Client: The target is a DUF1488 family protein from Hyphomicrobiales: MSLSFPNQSRSYEEAGKRIRFIGHDGMFEIPFFAGSDLFPGVTSEAGYLRAFDDARVSVYKAARRAYSAGRKPVYVLTRVDFG

The starting nanobody is: EVQLVESGGGLVQPGGSLTLSCAASGSLSKIFIVAWYRQAPGKKRELVAGISKYGSTLYMDSVKGRFTISRDNAKNSVYLQMNSLRAEDTAVYYCTAVYIDTKRGDHTEYWGQGTLVTVSS

Computed backbone of the complex, before any changes:
């Protein structure tokens, strides 16, 4: 388990309705997306970013589970990844 | 839109070498990650090696030190140099590319058709 998140920046992209964030395996950048459907009842960019920040521990845990389950060039997290 | 064509597969003896090539029909300069996957009969497809647009690389443990991924943006190509081949490296090897459109907030994964590598004693 070598996935880390030293860069805690994230961005919401309205057209994709997703929050993008980056994990690292050593120097290698691993792109992750978290769909806005993971944060029900939220309707604004600021709201989704706040929900992501509040759920960051759970999001990173899900990201590590997805990464451990298989190596992909990009990860799109779904409710399955959270448990 | 990007199309990927793999080449360089074939039959090789254990301990031998092959170079796989992946030619892209579009510019690789905007591709976030290019990677090689492989699938042996009866097994799940697995990541072999990846290279990001910033030049960082990732290898599965079993190929580390034997395989080298490289990228030539001028030729729109990615290569996998495979040395010290073993029977367990026998698989169909697929080139993949991930495009991330930061303005639209989406991504696209492109996959080649695959090239067969057989390592037989």
């Amino acid at each position: 388990m070598s996935l880390s998140f030293p860069n805690q920046s994230r961005s919401y992209e309205e057209a994709g309705k997703r929050i993008r964030f980056i994990g690292h395996d050593g120097m290698f950048e691993i792109p992750f997306f978290a769909g806005s459907d993971l944060f029900p009842g939220v309707t604004s960019e600021a709201g989704y970013l706040r929900a992501f920040d509040d759920a960051r521990v759970s999001v990173y845990k899900a990201a590590r589970r997805a990464y451990s389950a298989g190596r992909k060039p990009v990860y799109v997290l779904t409710r399955v990844d959270f448990g | 839109e990007v199309q990927l064509v793999e080449s360089g597969g074939g039959l090789v003896q254990p301990g031998g070498s092959l170079t796989l090539s992946c030619a892209a029909s579009g510019s690789l300069s905007k591709i976030f990650i290019v990677a090689w996957y492989r699938q042996a009969p009866g097994k799940k497809r697995e990541l072999v090696a990846g290279i990001s647009k910033y030049g960082s690389t990732l290898y599965m443990d079993s190929v580390k030190g034997r395989f080298t991924i490289s990228r030539d943006n001028a030729k729109n190509s990615v290569y996998l140099q495979m040395n010290s081949l073993r029977a367990e490296d026998t698989a169909v090897y697929y080139c993949t590319a991930v495009y991330i459109d930061t303005k639209r907030g989406d991504h696209t994964e492109y996959w080649g058709q695959g090239t067969l590598v057989t390592v037989s004693s």

Consultant: Every structure here, and every verdict on whether binding rises or falls, is computed rather than measured.

Client: Suppose I introduce L to N at position 58 of the nanobody. What happens to binding?

Consultant: Predicted binding decreases. L58, in CDR2, rests against the target's D25 and F28, and with asparagine the nanobody cannot be placed reliably. A polar amide is probably a poorer partner than leucine for that aromatic ring. The starting design remains the baseline.

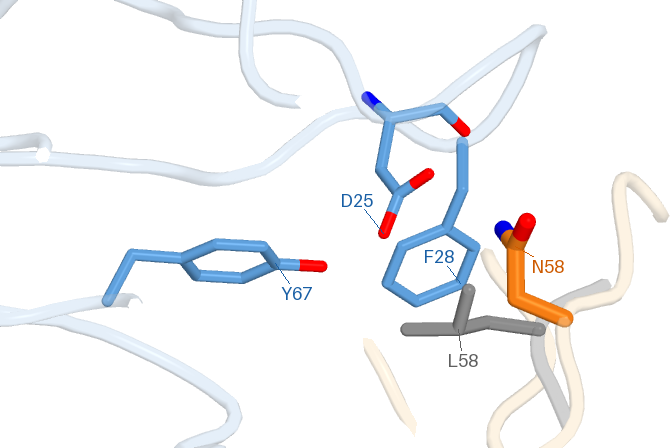
L to N at position 58, overlaid on the baseline pose, with the old side chain gray, the new one orange and target D25, F28 and Y67 blue. Here and below, any dashes link polar atoms that lie close in one sampled model; the description keeps to bonds found in a majority of the models.

Client: Does G to L at position 50 favour binding or disfavour it?

Consultant: Disfavours it, by prediction. G50 in CDR2 only grazes the target's F28, and the leucine design has no dependable bound structure. There may be too little room here for a large side chain.

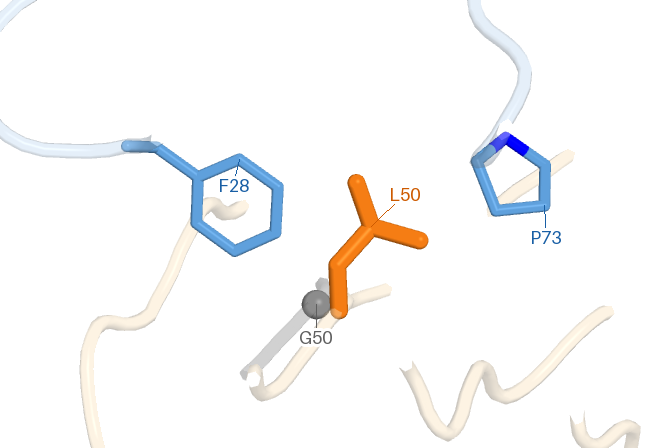
G to L at position 50, with target F28 and P73.

Client: Say whether S to T at position 52, with L to K at position 58, hurts or helps binding.

Consultant: The pair is predicted to hurt. Both original CDR2 residues touch the target's F28, and S52 also hydrogen-bonds to target E29. No convincing pose emerges afterwards. Threonine's extra methyl could crowd that bond, or lysine's charge could suit the ring poorly, but neither effect is isolated.

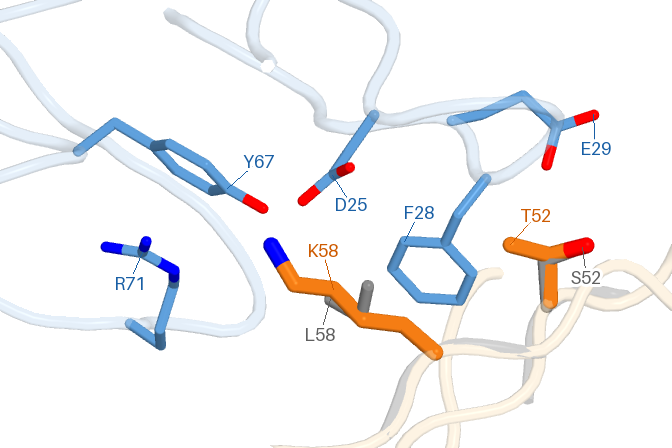
S to T at position 52 and L to K at position 58, overlaid on the baseline pose, with target D25, F28 and E29.

Client: What happens with L to T at position 58 and H to D at position 107?

Consultant: Computed binding decreases, and the bound arrangement becomes uncertain. H107 in CDR3 hydrogen-bonds to target R18 and lies against target F33 and V74. Aspartate could pair with arginine but seems ill suited to those hydrophobic neighbours, while threonine offers less nonpolar surface than L58. Either could be responsible.

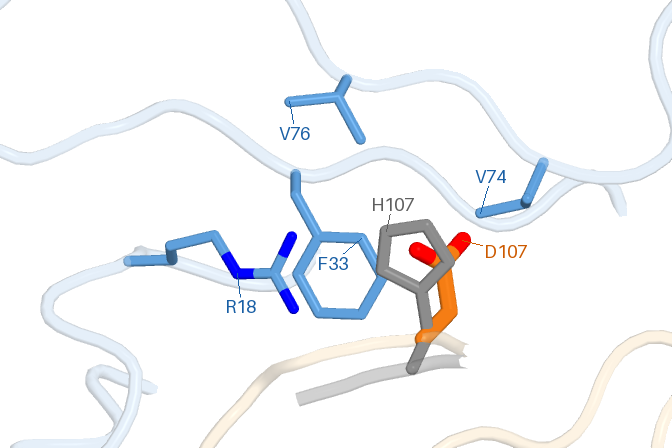
H to D at position 107, overlaid on the baseline pose, with target R18, F33, V74 and V76.

Client: Does S to H at position 56, with G to A at position 105, favour binding or disfavour it?

Consultant: Favours it in the predictions, so this design becomes the baseline. In CDR2, H56 keeps serine's hydrogen bond to target E29 and adds one to the backbone of target M27, while its packing shifts from the target's M27 and F28 to M27 and E29. In CDR3, A105 touches target A15 but gives up glycine's backbone bond to target R18. The nanobody's Y37 also loses its bond to the backbone of target R71. Histidine's longer reach may explain the gain, though the two substitutions cannot be separated here.

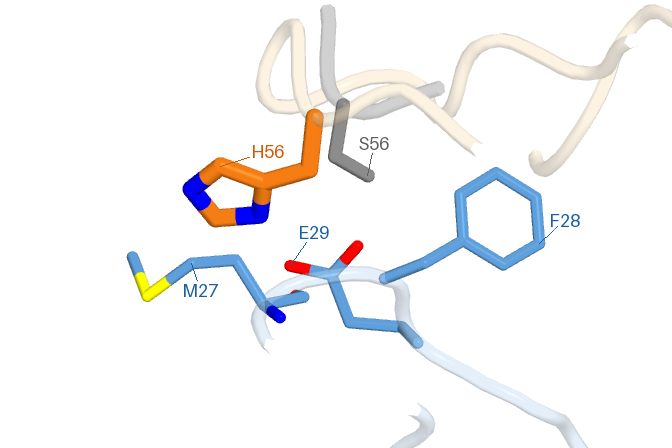
S to H at position 56, with target M27, F28 and E29.

Client: Say whether A to N at position 105 hurts or helps.

Consultant: It helps predicted binding greatly. Where alanine touches only target A15, asparagine hydrogen-bonds to the target's R20 and to the backbone of its S11 and R18, and packs against its E13, R18, R20 and F33. An amide can both donate and accept hydrogen bonds, which plausibly suits these strands.

The surrounding loop engages too: the nanobody's T102 meets target R20, and its R104 touches target A15 and forms a backbone-to-backbone bond with target G16. The baseline now carries H56 and N105.

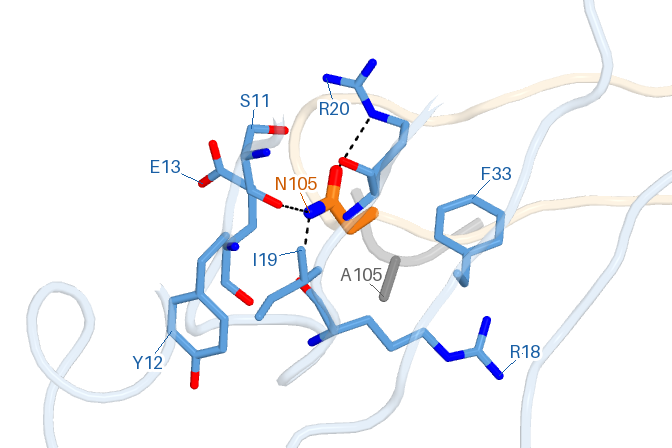
A to N at position 105, with the earlier binder overlaid on the new pose, beside target S11, E13, R18, R20 and F33.

Client: Suppose I introduce H to G at position 56 and N to G at position 105. What happens?

Consultant: Predicted binding drops sharply. G56 merely brushes the target's M27, F28 and E29, and G105 makes just a backbone bond to target R18. The nanobody's T102 and R104 lose their contacts, although its H107 regains a bond to target R18. Removing two hydrogen-bonding side chains apparently costs much more than that returns.

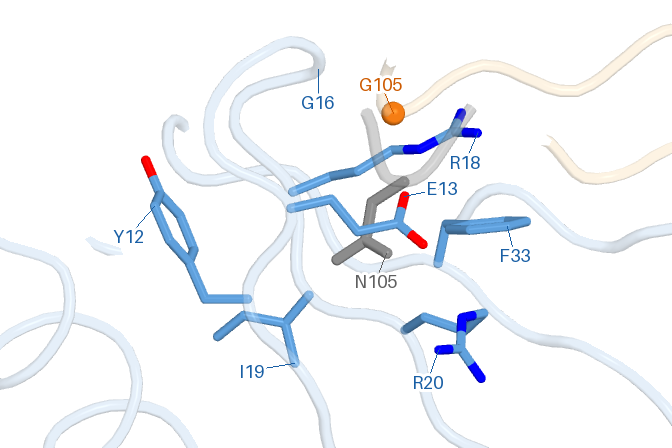
N to G at position 105, with target E13, G16, R18, R20 and F33.

Client: Does E to D at position 109 favour binding or disfavour it?

Consultant: Strongly disfavours it, as modelled. E109 in CDR3 leans on target V74, whereas aspartate makes no lasting contact, and the backbone bond between nanobody R104 and target G16 also goes. The charge is unchanged and the side chain is one methylene shorter, so reach seems to matter.

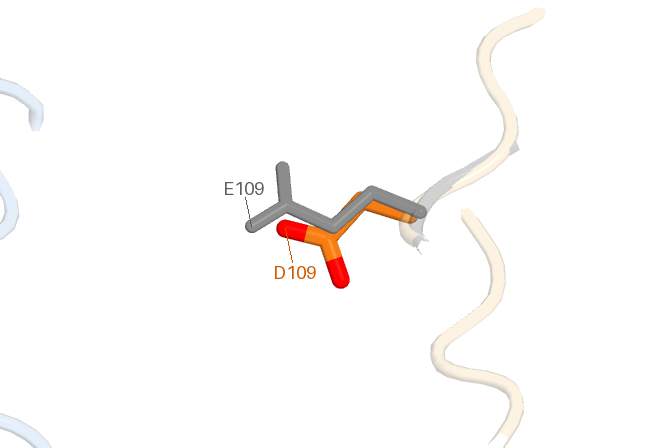
E to D at position 109, with the earlier binder overlaid on the new pose and no target residue near enough to draw.

Client: Does I to F at position 51 hurt or help?

Consultant: It is predicted to hurt badly, leaving no trustworthy pose. I51 in CDR2 hardly reaches target F28, so its contacts do not explain the loss. The bulkier ring might disturb the nanobody's own packing.

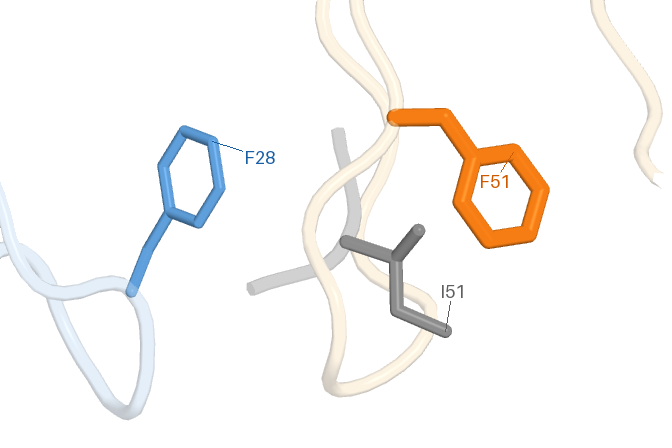
I to F at position 51, with target F28.

Client: What happens with L to D at position 58 and V to A at position 98?

Consultant: Expected binding falls steeply, with no reliable placement. Aspartate would put a negative charge where L58 meets the target's acidic D25 and aromatic F28. Alanine would trim the CDR3 side chain that covers target P73 and V74. Both are plausible costs, in unknown proportion.

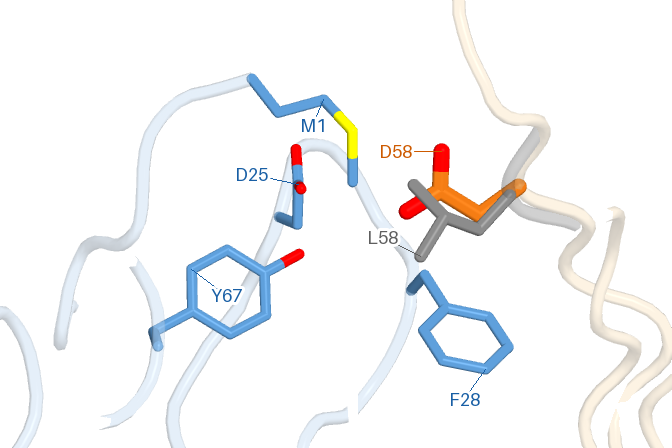
L to D at position 58, overlaid on the baseline pose, with target D25, F28 and Y67.

Client: Does Y to W at position 54, with N to V at position 105, favour binding or disfavour it?

Consultant: The predictions strongly disfavour it. W54 in CDR2 rests on target E29, as tyrosine does. V105 still packs among the target's Y12, E13, R18, R20 and F33, but makes none of asparagine's hydrogen bonds. The nanobody's I100, T102 and R104 also lose their packing against target F33, R20 and A15, respectively. Filling the site without polar groups looks insufficient, though tryptophan may contribute to the loss.

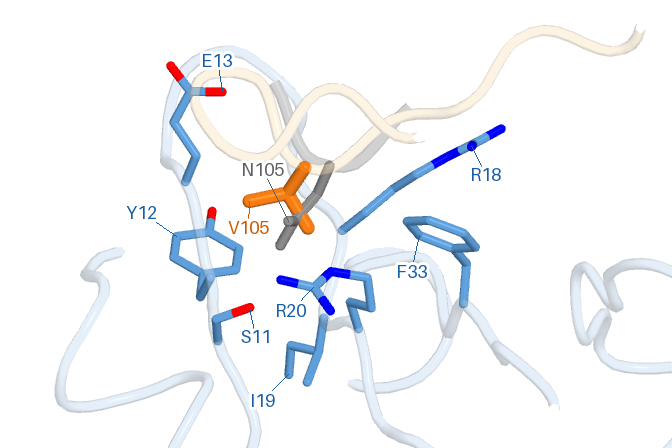
N to V at position 105, with target S11, Y12, E13, R18, R20 and F33.

Client: Say whether N to L at position 105, with E to L at position 109, hurts or helps.

Consultant: It hurts computed binding severely, and no clear bound structure results. Leucine is roughly asparagine's shape, but its side chain cannot hydrogen-bond to target S11, R18 or R20. The second leucine removes a charge beside target V74, and its separate effect is unknown.

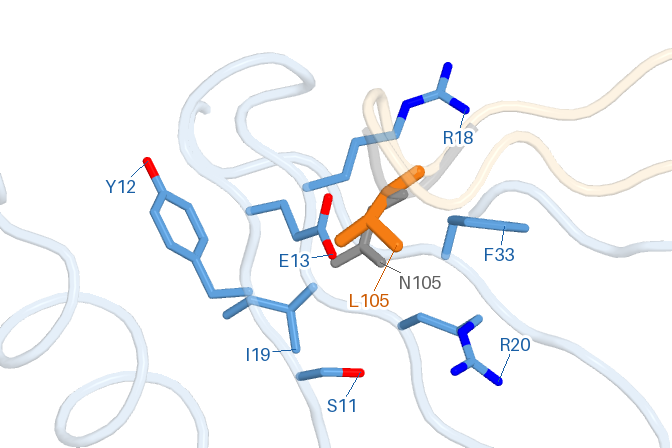
N to L at position 105, with target S11, E13, R18, R20 and F33.

Client: Suppose I introduce N to G at position 105 alone. What happens?

Consultant: Predicted binding decreases greatly. Glycine only skims the target's E13, G16 and R18. Nanobody I100 loses target F33, and nanobody R104 loses target A15, while the bond from H107 to target R18 returns. Since H56 stays, this isolates the value of asparagine, which appears to support neighbouring loop contacts as well as its own.

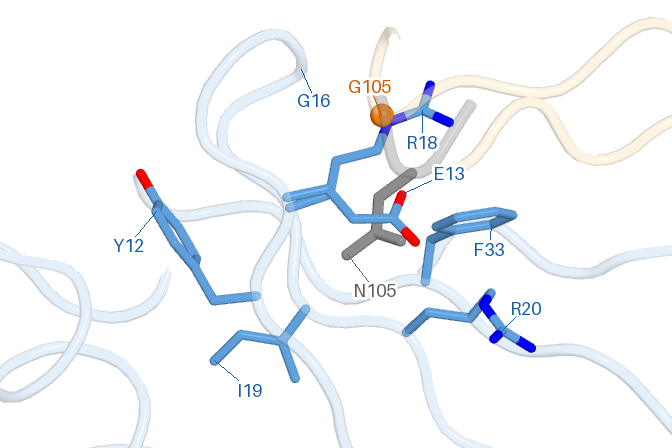
N to G at position 105, with target E13, G16, R18, R20 and F33.

Client: Does F to I at position 32, with I to Q at position 100, favour binding or disfavour it?

Consultant: Disfavours it heavily, by prediction. F32 in CDR1 lies against target E29 and P31, and I100 in CDR3 against target P31 and F33. The new design cannot be positioned with confidence. Losing an aromatic face, adding a polar amide, or both may spoil the nonpolar cover over that proline.

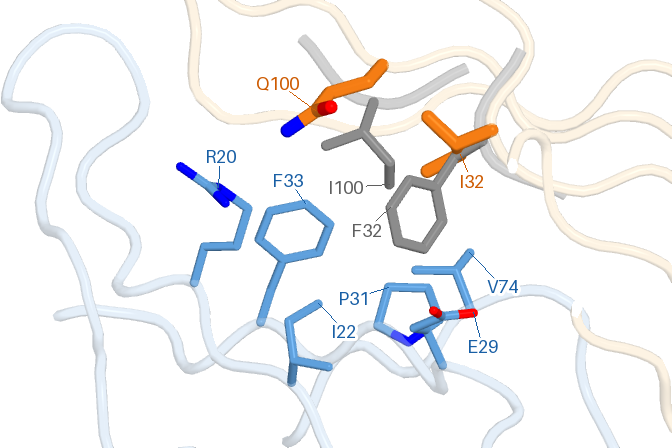
F to I at position 32 and I to Q at position 100, overlaid on the baseline pose, with target E29, P31 and F33.

Client: Does L to I at position 58 hurt or help?

Consultant: It hurts modelled binding a great deal. Leucine's contacts with target D25 and F28 give way to an unresolved pose. Isoleucine is equally large and similarly hydrophobic but branches nearer the backbone, which suggests that shape matters here.

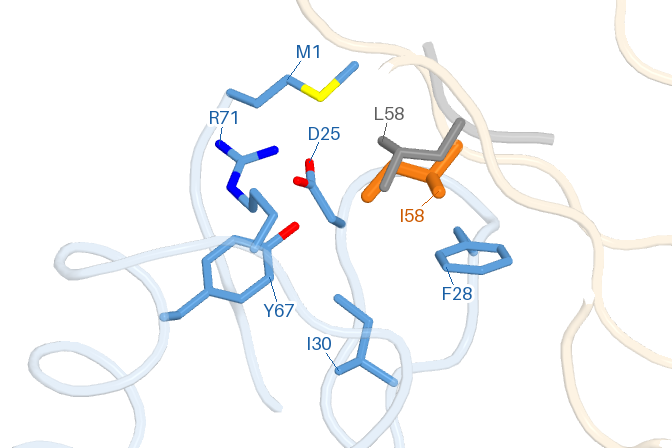
L to I at position 58, with target D25, F28, Y67 and R71.

Client: What happens with G to Y at position 50 and R to L at position 104?

Consultant: Predicted binding falls a long way, with no dependable pose. Tyrosine may crowd the space by target F28, as suspected for leucine there. R104 in CDR3 touches target A15 and bonds to target G16, but that bond uses backbone atoms leucine also has. The loss cannot be assigned to either substitution.

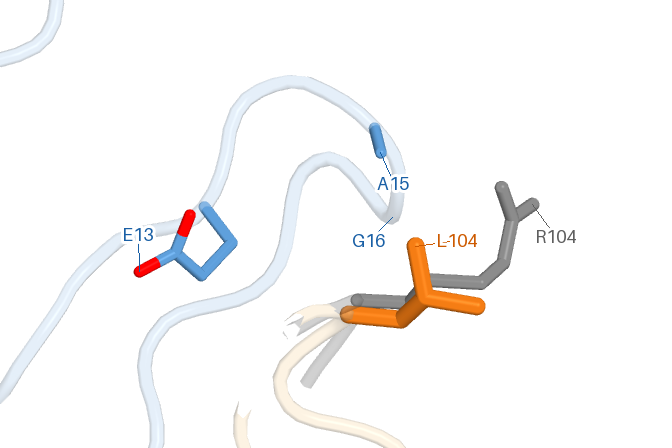
R to L at position 104, overlaid on the baseline pose, with target E13, A15 and G16.

Client: Which design comes out best overall?

Consultant: The one with S to H at position 56 and G to N at position 105, relative to the start. Its predicted binding is far better, and its modelled interface is moderately confident.

Its sequence is: EVQLVESGGGLVQPGGSLTLSCAASGSLSKIFIVAWYRQAPGKKRELVAGISKYGHTLYMDSVKGRFTISRDNAKNSVYLQMNSLRAEDTAVYYCTAVYIDTKRNDHTEYWGQGTLVTVSS

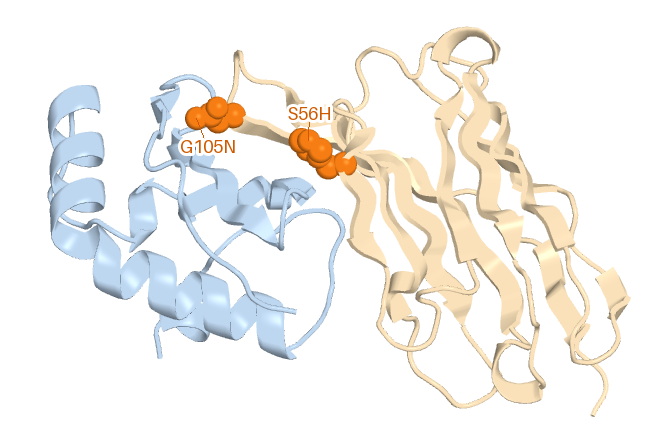
The whole complex, with the target pale blue, the nanobody pale orange and its substituted H56 and N105 as orange spheres.

Client: What does this target want from a binder?

Consultant: The predictions most clearly favour asparagine at binder position 105, hydrogen-bonding to the target's S11, R18 and R20. In CDR2 they favour polar side chains that bond to target E29, namely S52 and H56, although histidine's benefit is seen only alongside another substitution.

Around those bonds, the favoured design has closely fitted packing: L58 on target F28, F32 and I100 on target P31, V98 on target P73 and V74, and E109 long enough to reach target V74. Of these, positions 58 and 109 have support from single substitutions.

The predictions argue against bulk at position 50, phenylalanine at 51, polar or differently branched replacements for L58, a shorter side chain at 109, and giving up the amide at 105.